The target is putative ripening-related protein 7 from Spermatophyta, possibly a single domain of it.

Target sequence: MTVNGFKRGEDGGGAASCDGRFHSDDDLIVALSSRWYAGGKRCGKAIRITAESGRTVRARVVDECDSKGGCRNNIVDSSRAVWKALGLHTDVGEVHITWSDA

Starting antibody Fv, numbered sequentially along each chain: VH: EVQLVESGGGLVQPGGSLRLSCAASEITISDYLMRWVRQAPGKGLEWVSDIYTGGVTDYADSVKGRFSISRDNSKNTMYLQMSDLRAEDTAVYYCARDDMEWAKLSDVWGQGTTVTVSS VL: DIQMTQSPASLSASVGDRVTISCQASQDIMKYLNWYQHKPGRAPKLLIFDASSLQTGVPSRFSGSGSGTHFTLTISSLQPEDIATYYCLQTLIIQGTFGGGTKVEIK

Predicted structure:
């Protein structure tokens, strides 16, 4: 799991692929690697994310972490709210998680 | 109108087992996160268990290993199998639906079914 | 675990009074707090979601405010039908945690 900005002008790039909108970093939202984004089939759907601590959060899929843009095939790229909910500091950069459809 | 109806409550001895049912109408339960919440006499509401649309389950620590949540999509019914029942499991048990607009968690509830664990 | 502390545990007020109930979280939960009304023998009812959003069909005398760790539910003019126990629920993490409840009675 990596951290992404979803507001206009943040490191997440353009508007979210699912709806063409920017989102608040306080929303529990993610961008998924292209294989998990599934061509938009997961758009608006929730996933459950579990950190090593056992903390579990529901997050809505709003975007694609595009493989053509250099995203690896195993990434959940999440808002700062998701990191906070899992008790994680975003300055770590990347952490191991498990996830499933919610 | 969406309705959830719990059943299967009753009197049971300590160490016994009971299965609760939650029958849904006007919705397909496999499209929603479904949950059990209970209220012991004179106590507040306590989360018990969830079943996700994908079939993954979660449990409160107080019931883990004793309770099992499941669903039968052909009957549009969720179940809570309770085993090794204890006096502290005495409560009214509610089923609830979480809307996929997940900001509206537990927006539809049943009326509850009463479980009494007593010698 | 995220602990939720409600206060007061109970209150009595007259019809027409303004009633305020507090809920405090053990950590920052941002906006992820819901309020429920529970009347004896009835299903719990969602009143407020995301700290301040009024659920459809809930009277406008109910309002929610707060963010972070401190939240309030306000009934601007208490009515006889508002006799109930009120619960907050944190919705940040899946293991939802209810507050201990606030029982509201009429004097």
């Amino acid at each position: 799991m990596t951290v992404n900005g979803f507001k206009r002008g943040e490191d997440g790039g353009g508007a979210a692929s699912c709806d063409g909108r920017f989102h608040s970093d306080d929303d529990l939202i993610v961008a998924l690697s292209s294989r998990w984004y599934a061509g938009g089939k997961r758009c608006g759907k929730a996933i459950r994310i579990t950190a090593e601590s056992g903390r579990t959060v529901r997050a809505r899929v709003v975007d694609e972490c595009d493989s053509k843009g250099g995203c690896r095939n195993n990434i959940v790229d999440s808002s700062r709210a998701v990191w906070k909910a899992l008790g994680l500091h975003t300055d770590v950069g990347e952490v191991h998680i498990t996830w499933s459809d919610a | 109108e969406v309705q959830l109806v719990e059943s299967g409550g009753g009197l049971v001895q300590p160490g016994g087992s009971l299965r609760l049912s939650c029958a849904a109408s006007e919705i397909t339960i496999s499209d929603y996160l479904m949950r059990w919440v209970r209220q012991a006499p004179g106590k507040g509401l306590e989360w018990v268990s969830d079943i996700y649309t994908g079939g993954v389950t979660d449990y409160a620590d107080s019931v883990k290993g004793r309770f099992s949540i499941s669903r039968d999509n052909s009957k549009n019914t969720m179940y809570l199998q309770m085993s090794d029942l204890r006096a502290e499991d005495t409560a009214v048990y509610y089923c609830a639906r979480d809307d996929m607009e997940w900001a509206k968690l537990s927006d539809v509830w049943g009326q509850g079914t009463t479980v009494t664990v007593s010698s | 675990d995220i602990q939720m502390t409600q206060s007061p545990a109970s209150l009595s007020a007259s019809v027409g009074d303004r009633v305020t109930i507090s809920c405090q979280a053990s950590q920052d939960i941002m906006k992820y707090l819901n309020w429920y009304q529970h009347k004896p023998g009835r299903a719990p009812k969602l009143l407020i979601f995301d700290a301040s959003s009024l659920q459809t069909g809930v009277p406008s005398r109910f309002s929610g405010s707060g963010s972070g760790t401190h939240f309030t539910l306000t009934i601007s003019s208490l009515q006889p039908e508002d006799i109930a126990t009120y619960y907050c629920l944190q919705t940040l993490i899946i293991q939802g945690t209810f507050g201990g409840g606030t029982k509201v009675e009429i004097k």

All structures and binding effects here are model predictions, and experiments might show something different.

## Mutant 1: heavy 56, light 92

With heavy p.Val56Asn in CDR-H2 and light p.Leu92Ile in CDR-L3, the mutant outperforms the starting design in silico. Heavy Val56 packs against target Arg48, whereas Asn hydrogen-bonds to target Ser100, so an amide may suit this polar strand surface better. Light Ile92 keeps target Ala85 but lets go of Leu28. Either change could be responsible, and both enter the template, the design that subsequent mutants build on.

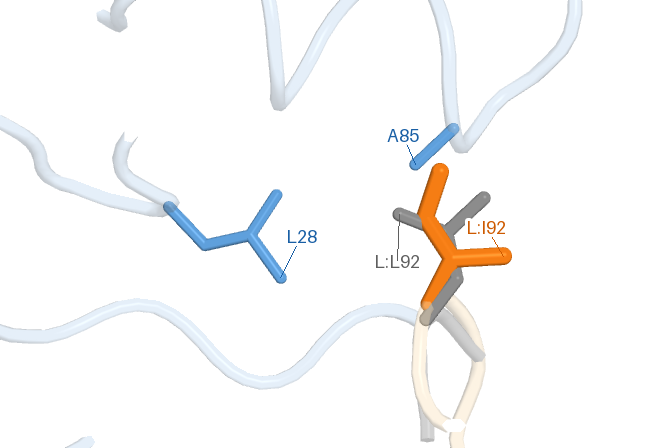
Light p.Leu92Ile beside target Leu28 and Ala85, with the old side chain gray, the new one orange and target residues blue. The close-ups each come from a single predicted structure, whose polar contacts are dashed; a bond that most other predictions lack is treated as absent in the text.

## Mutant 2: light 28 and 30

Light p.Asp28Tyr and p.Met30Gln, both in CDR-L1, rank far lower than the template. The mutant cannot be placed reliably, so only the old contacts guide us. Light Asp28 forms a salt bridge with target Lys84, while light Met30 lies against helical Ala81 and Lys84. Removing the charge and making its neighbor polar plausibly undermines this patch.

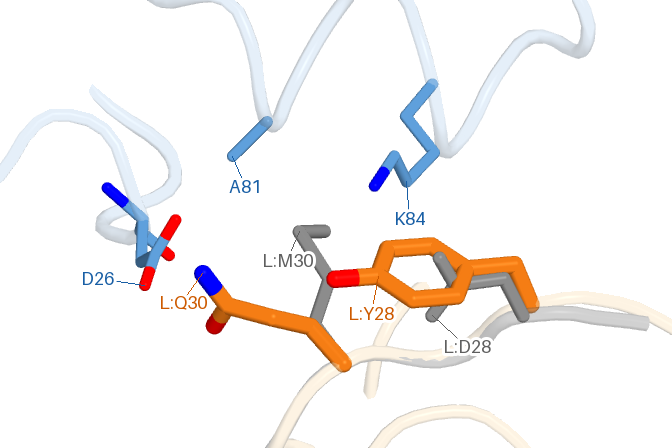
Light p.Asp28Tyr and p.Met30Gln, overlaid on the earlier pose, near target Asp26, Ala81 and Lys84.

## Mutant 3: heavy 98, light 30

Pairing heavy p.Asp98Glu in CDR-H3 with light p.Met30Glu is expected to reduce affinity sharply. Again the binding mode is uncertain. Glu preserves the charge that heavy Asp98 offers target Arg58, but with longer reach. At light 30, it puts a carboxylate on a nonpolar contact near target Asp26, which I suspect is the greater cost.

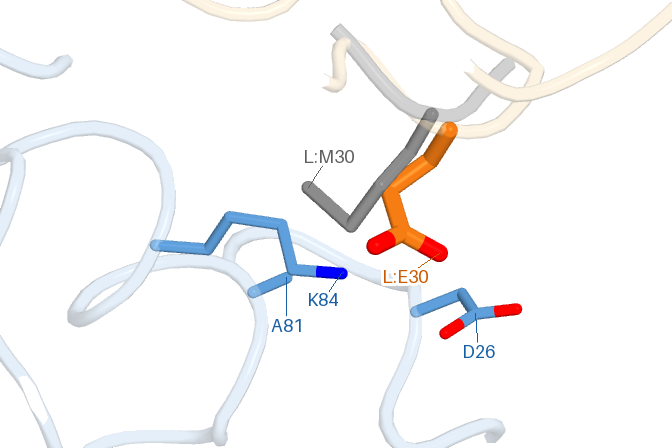
Light p.Met30Glu, overlaid on the earlier pose, near target Asp26, Ala81 and Lys84.

## Mutant 4: heavy 54, light 31

The combination of heavy p.Gly54Arg in CDR-H2 and light p.Lys31Asn in CDR-L1 underperforms badly in silico. No dependable pose emerges. Heavy Gly54 only grazes target Ala102, where Arg may be too bulky, and neutral Asn cannot reproduce the salt bridge from light Lys31 to target Asp27.

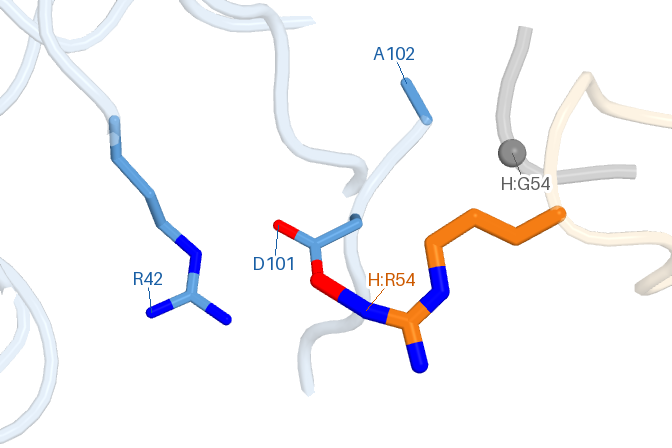
Heavy p.Gly54Arg near target Arg42, Asp101 and Ala102.

## Mutant 5: heavy 103, light 30

Heavy p.Ala103Gln in CDR-H3, together with light p.Met30Ile, is expected to enhance affinity. Neither residue at heavy 103 makes a stable target contact. Light Ile30 retains the packing on target Ala81 and Lys84 and adds Asp26, suggesting that a branched hydrocarbon fits well between helix and loop. Nearby, light Ile2 and Ile93 gain packing on target Arg55, and light Gln27 bonds to the target Lys84 backbone. The changes are not tested separately, and both join the template.

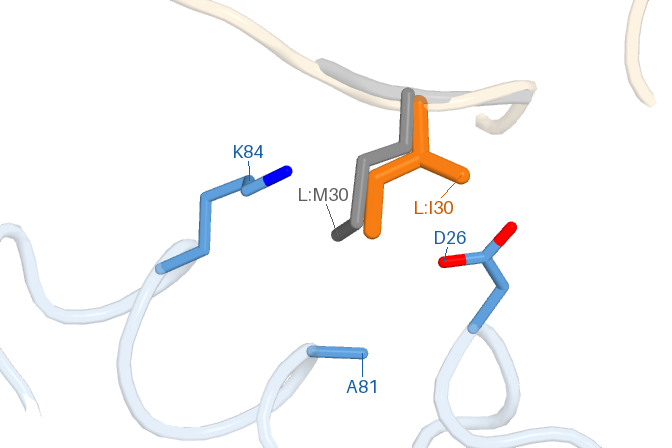
Light p.Met30Ile against target Asp26, Ala81 and Lys84.

## Mutant 6: heavy 33, light 30

A mutant carrying heavy p.Leu33Arg in CDR-H1 and light p.Ile30Asn ranks lower. Light Asn30 hydrogen-bonds to the target Asp26 backbone but gives up the packing of Ile, apparently a poor exchange. Heavy Leu33 only brushes target Arg58, and Arg finds no lasting partner while bringing like charge into that area. Heavy Asp98 also loses its salt bridge to target Arg58.

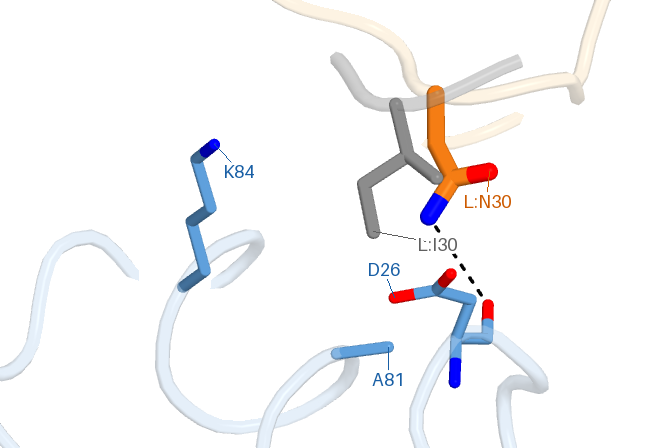
Light p.Ile30Asn beside target Asp26, Ala81 and Lys84.

## Mutant 7: heavy 52, light 94

Heavy p.Tyr52Asp in CDR-H2 and light p.Ile94Val in CDR-L3 leave the ranking about level. Heavy Asp52 packs on target Arg48 and Ala102 as Tyr does, and adds a salt bridge to Arg48. Heavy Asp50 also engages that arginine, but heavy Asp58 releases it, so the pairing may largely be redistributed. Light Val94 preserves the main-chain hydrogen bond with target Thr56 and the packing along its strand. The template stays as it is.

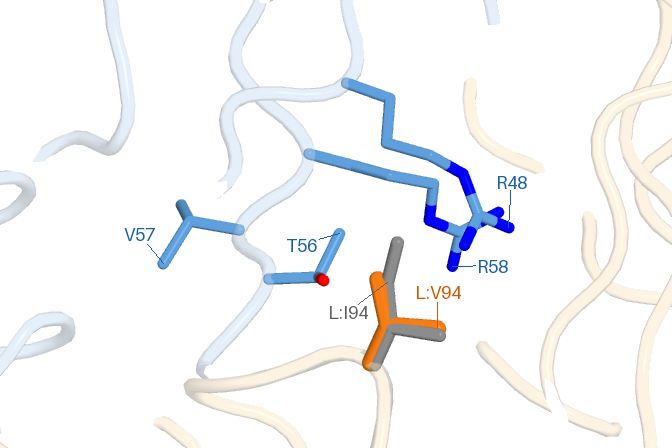
Light p.Ile94Val beside target Arg48, Thr56, Val57 and Arg58.

## Mutant 8: heavy 105, light 32

Introducing heavy p.Leu105Phe in CDR-H3 and light p.Tyr32Gln in CDR-L1 gives a much lower rank. Light Tyr32 hydrogen-bonds to the backbone of target Asp26 and Leu28 and packs on Leu28. Gln keeps the packing and the Asp26 bond but loses the bond to Leu28, so the rigid phenol may hold this loop better. Heavy Phe105 makes fuller contact with target Arg58 than Leu does, though its bulk could also disturb the fit.

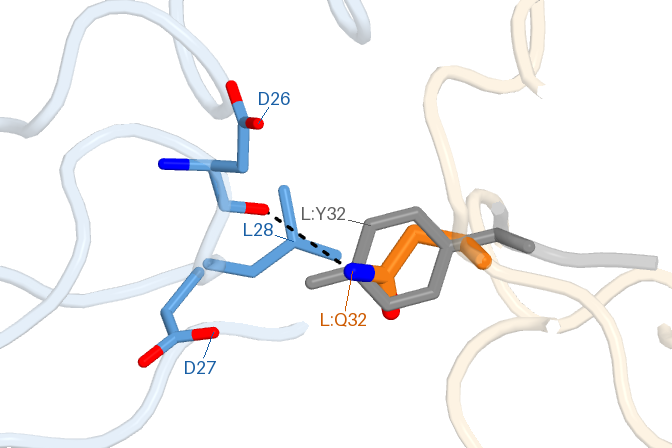
Light p.Tyr32Gln at target Asp26, Asp27 and Leu28.

## Mutant 9: heavy 33 and 100, light 32 and 92

Heavy p.Leu33Phe and p.Met100Arg (CDR-H3), with light p.Tyr32Phe and p.Ile92Pro, underperform by a wide margin in silico. Without a trustworthy pose, the causes are conjecture. Light Phe32 lacks the hydroxyl available for bonding to the target loop, and Pro could distort CDR-L3 where it meets target Ala85. Both heavy positions skim target Arg58, where the changes add bulk or like charge.

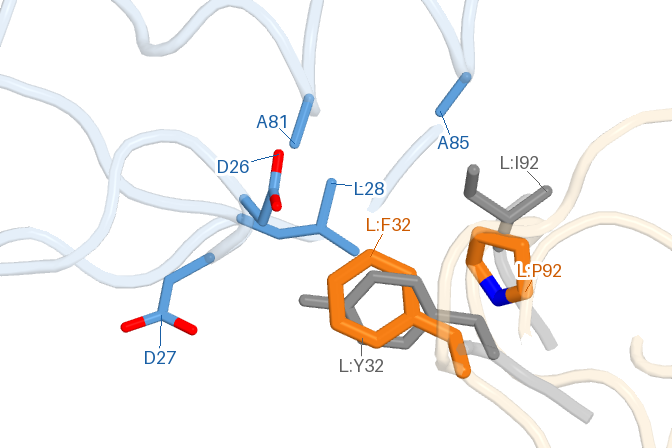
Light p.Tyr32Phe and p.Ile92Pro near target Asp26, Asp27, Leu28, Ala81 and Ala85.

## Mutant 10: heavy 33, 52 and 58, light 94

Heavy p.Leu33Gly, p.Tyr52Asp and p.Asp58Ala (CDR-H2), with light p.Ile94Val, rank higher than the template. Heavy Ala58 surrenders the salt bridge to target Arg48, which heavy Asp50 and Asp52 take up, and light Val94 now packs on that arginine. Heavy Gly33 makes no steady contact, and heavy Asp98 releases target Arg58.

The changes at heavy 52 and light 94 are neutral as a pair in mutant 7, so the gain seems to need Gly33, Ala58 or both in the heavy chain. They may relieve crowding or surplus negative charge. All four changes pass into the template.

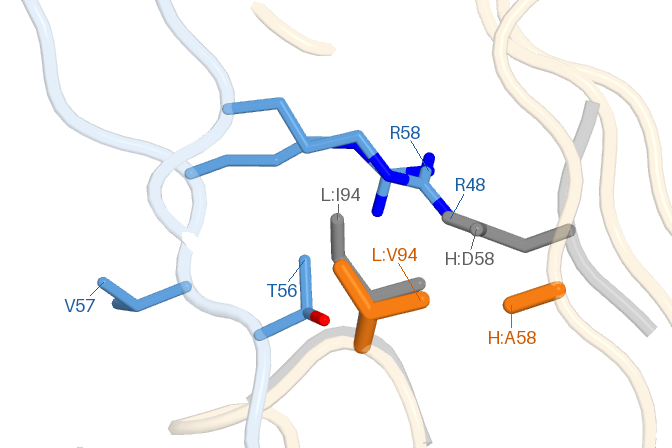
Light p.Ile94Val and heavy p.Asp58Ala near target Arg48, Thr56, Val57 and Arg58.

## Mutant 11: heavy 50 and 57

Two CDR-H2 changes, heavy p.Asp50Tyr and p.Thr57Tyr, are expected to reduce affinity. Heavy Asp50 forms salt bridges with target Arg48 and Arg58, whereas Tyr offers only a hydrogen bond to Arg58. Heavy Tyr57 improves on a glancing contact by bonding to target Arg48 through its backbone, but this probably cannot replace the lost charge pairing.

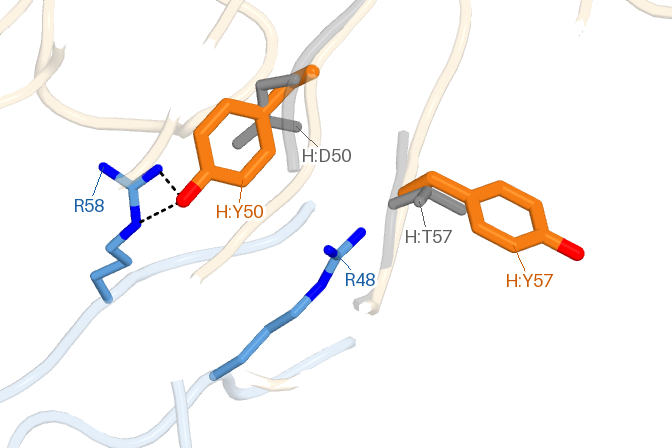
Heavy p.Asp50Tyr and p.Thr57Tyr beside target Arg48 and Arg58.

## Mutant 12: heavy 50, light 94

The rank falls steeply with heavy p.Asp50Ser and light p.Val94Gln. Short, neutral heavy Ser50 holds neither target arginine. Light Gln94 maintains the main-chain bond to target Thr56 and swaps packing on Arg48 for a hydrogen bond. Once more, neutral polar contacts seem a weak substitute for a carboxylate between the arginines.

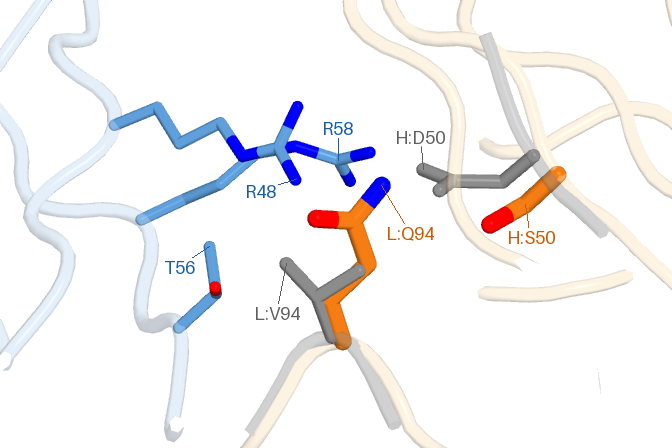
Light p.Val94Gln and heavy p.Asp50Ser near target Arg48, Thr56 and Arg58.

## Mutant 13: heavy 53, light 30, 31 and 92

Combining heavy p.Thr53Val in CDR-H2 with light p.Ile30Tyr, p.Lys31His and p.Ile92Val underperforms markedly in silico. Heavy Val53, lacking a hydroxyl, replaces a hydrogen bond to the target Ala102 backbone with packing. Light Tyr30 loses target Lys84, and mostly uncharged light His31 forfeits the salt bridge to target Asp27. Light Val92 adds contact with target Leu28, but the losses presumably dominate.

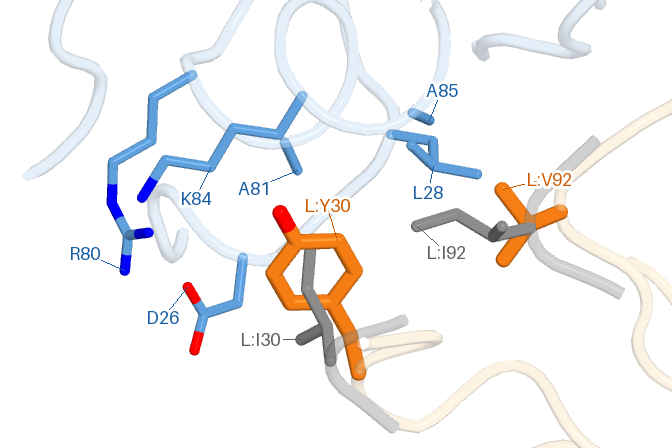
Light p.Ile30Tyr and p.Ile92Val near target Asp26, Leu28, Ala81, Lys84 and Ala85.

## Mutant 14: heavy 52, 98 and 105, light 94

A large drop in affinity is expected from heavy p.Asp52Glu, p.Asp98Ala and p.Leu105Gln with light p.Val94Tyr. Heavy Glu52 keeps the salt bridge to target Arg48 but loses the packing on it and Ala102. Light Tyr94 spreads further along the target strand, while heavy Asp50 disengages from Arg48, perhaps crowded out. Heavy 98 and 105 have little or no target contact before or after, so contacts cannot explain any part they play.

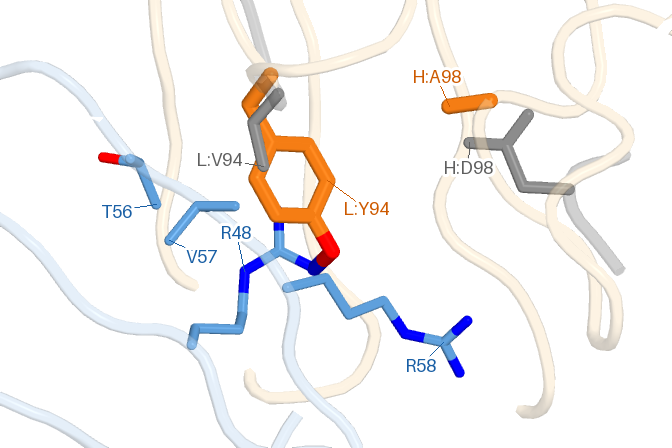
Light p.Val94Tyr and heavy p.Asp98Ala with target Arg48, Thr56, Val57 and Arg58.

## Mutant 15: heavy 56 and 98, light 27 and 95

Heavy p.Asn56Leu and p.Asp98Ser, alongside light p.Gln27Arg (CDR-L1) and p.Gln95Tyr (CDR-L3), rank far lower. Heavy Leu56 cannot make the hydrogen bonds of Asn to target Ser100 and Asp101. Light Tyr95 abandons those of Gln to target Gly54 and Thr56. Light Arg27 gains a bond to the target Ala85 backbone but confronts Arg55 with like charge where Gln forms a hydrogen bond. Heavy 98 remains out of contact, so the missing amides are the likelier cause.

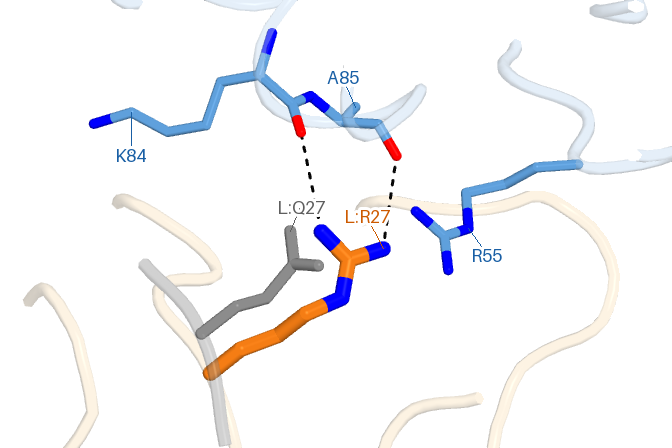
Light p.Gln27Arg beside target Arg55, Lys84 and Ala85.

## Mutant 16: heavy 50, light 92, 94 and 95

With heavy p.Asp50Tyr and light p.Ile92Phe, p.Val94Asp and p.Gln95Met, the mutant underperforms in silico. Heavy Tyr50 packs on target Arg48 and Arg58 without neutralizing them. Light Phe92 extends to target Leu28 and Lys84, and light Asp94 trades packing for further hydrogen bonds to target Thr56. Light Met95 touches target Arg58 but drops the bonds to Gly54 and Thr56. The new contacts apparently fail to repay the lost salt bridges and amide bonding.

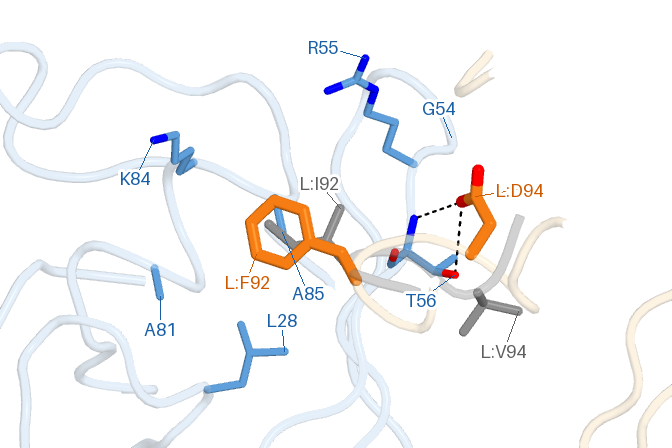
Light p.Val94Asp and p.Ile92Phe near target Leu28, Arg55, Thr56, Lys84 and Ala85.

## What the predictions favor

Mutant 10 is the best design overall, ranking far higher than the start, with a confidently modeled interface. It carries heavy p.Leu33Gly, p.Tyr52Asp, p.Val56Asn, p.Asp58Ala and p.Ala103Gln, and light p.Met30Ile, p.Leu92Ile and p.Ile94Val.

Final sequence: VH: EVQLVESGGGLVQPGGSLRLSCAASEITISDYGMRWVRQAPGKGLEWVSDIDTGGNTAYADSVKGRFSISRDNSKNTMYLQMSDLRAEDTAVYYCARDDMEWQKLSDVWGQGTTVTVSS VL: DIQMTQSPASLSASVGDRVTISCQASQDIIKYLNWYQHKPGRAPKLLIFDASSLQTGVPSRFSGSGSGTHFTLTISSLQPEDIATYYCLQTIIVQGTFGGGTKVEIK

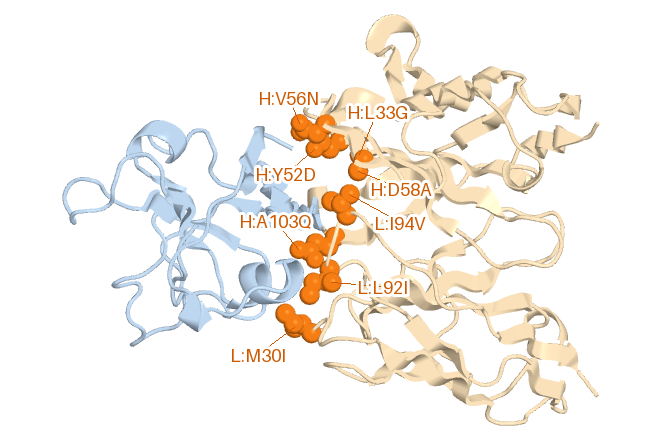
The final complex, with the target pale blue, the binder pale orange and side chains that differ from the start as orange spheres.

Every mutant combines changes, so individual preferences are inferences. At target Arg48 and Arg58, the predictions favor short carboxylates, especially heavy Asp50, supported by heavy Asp52 and small residues at heavy 33 and 58. The target's C-terminal residues suit the hydrogen bonding of heavy Thr53 and Asn56. Along target Gly54 to Thr56, the preference is for compact light Val94, pairing backbone to backbone, and the amides of light Gln27 and Gln95.

The target's helix and acidic loop favor aliphatic side chains at light 30 and 92, light Asp28 opposite Lys84, light Lys31 opposite Asp27, and light Tyr32 against Asp26 and Leu28. The things to avoid are positive charge near the target arginines, polar or aromatic residues at light 30, and bulk that adds packing at the expense of salt bridges or hydrogen bonds.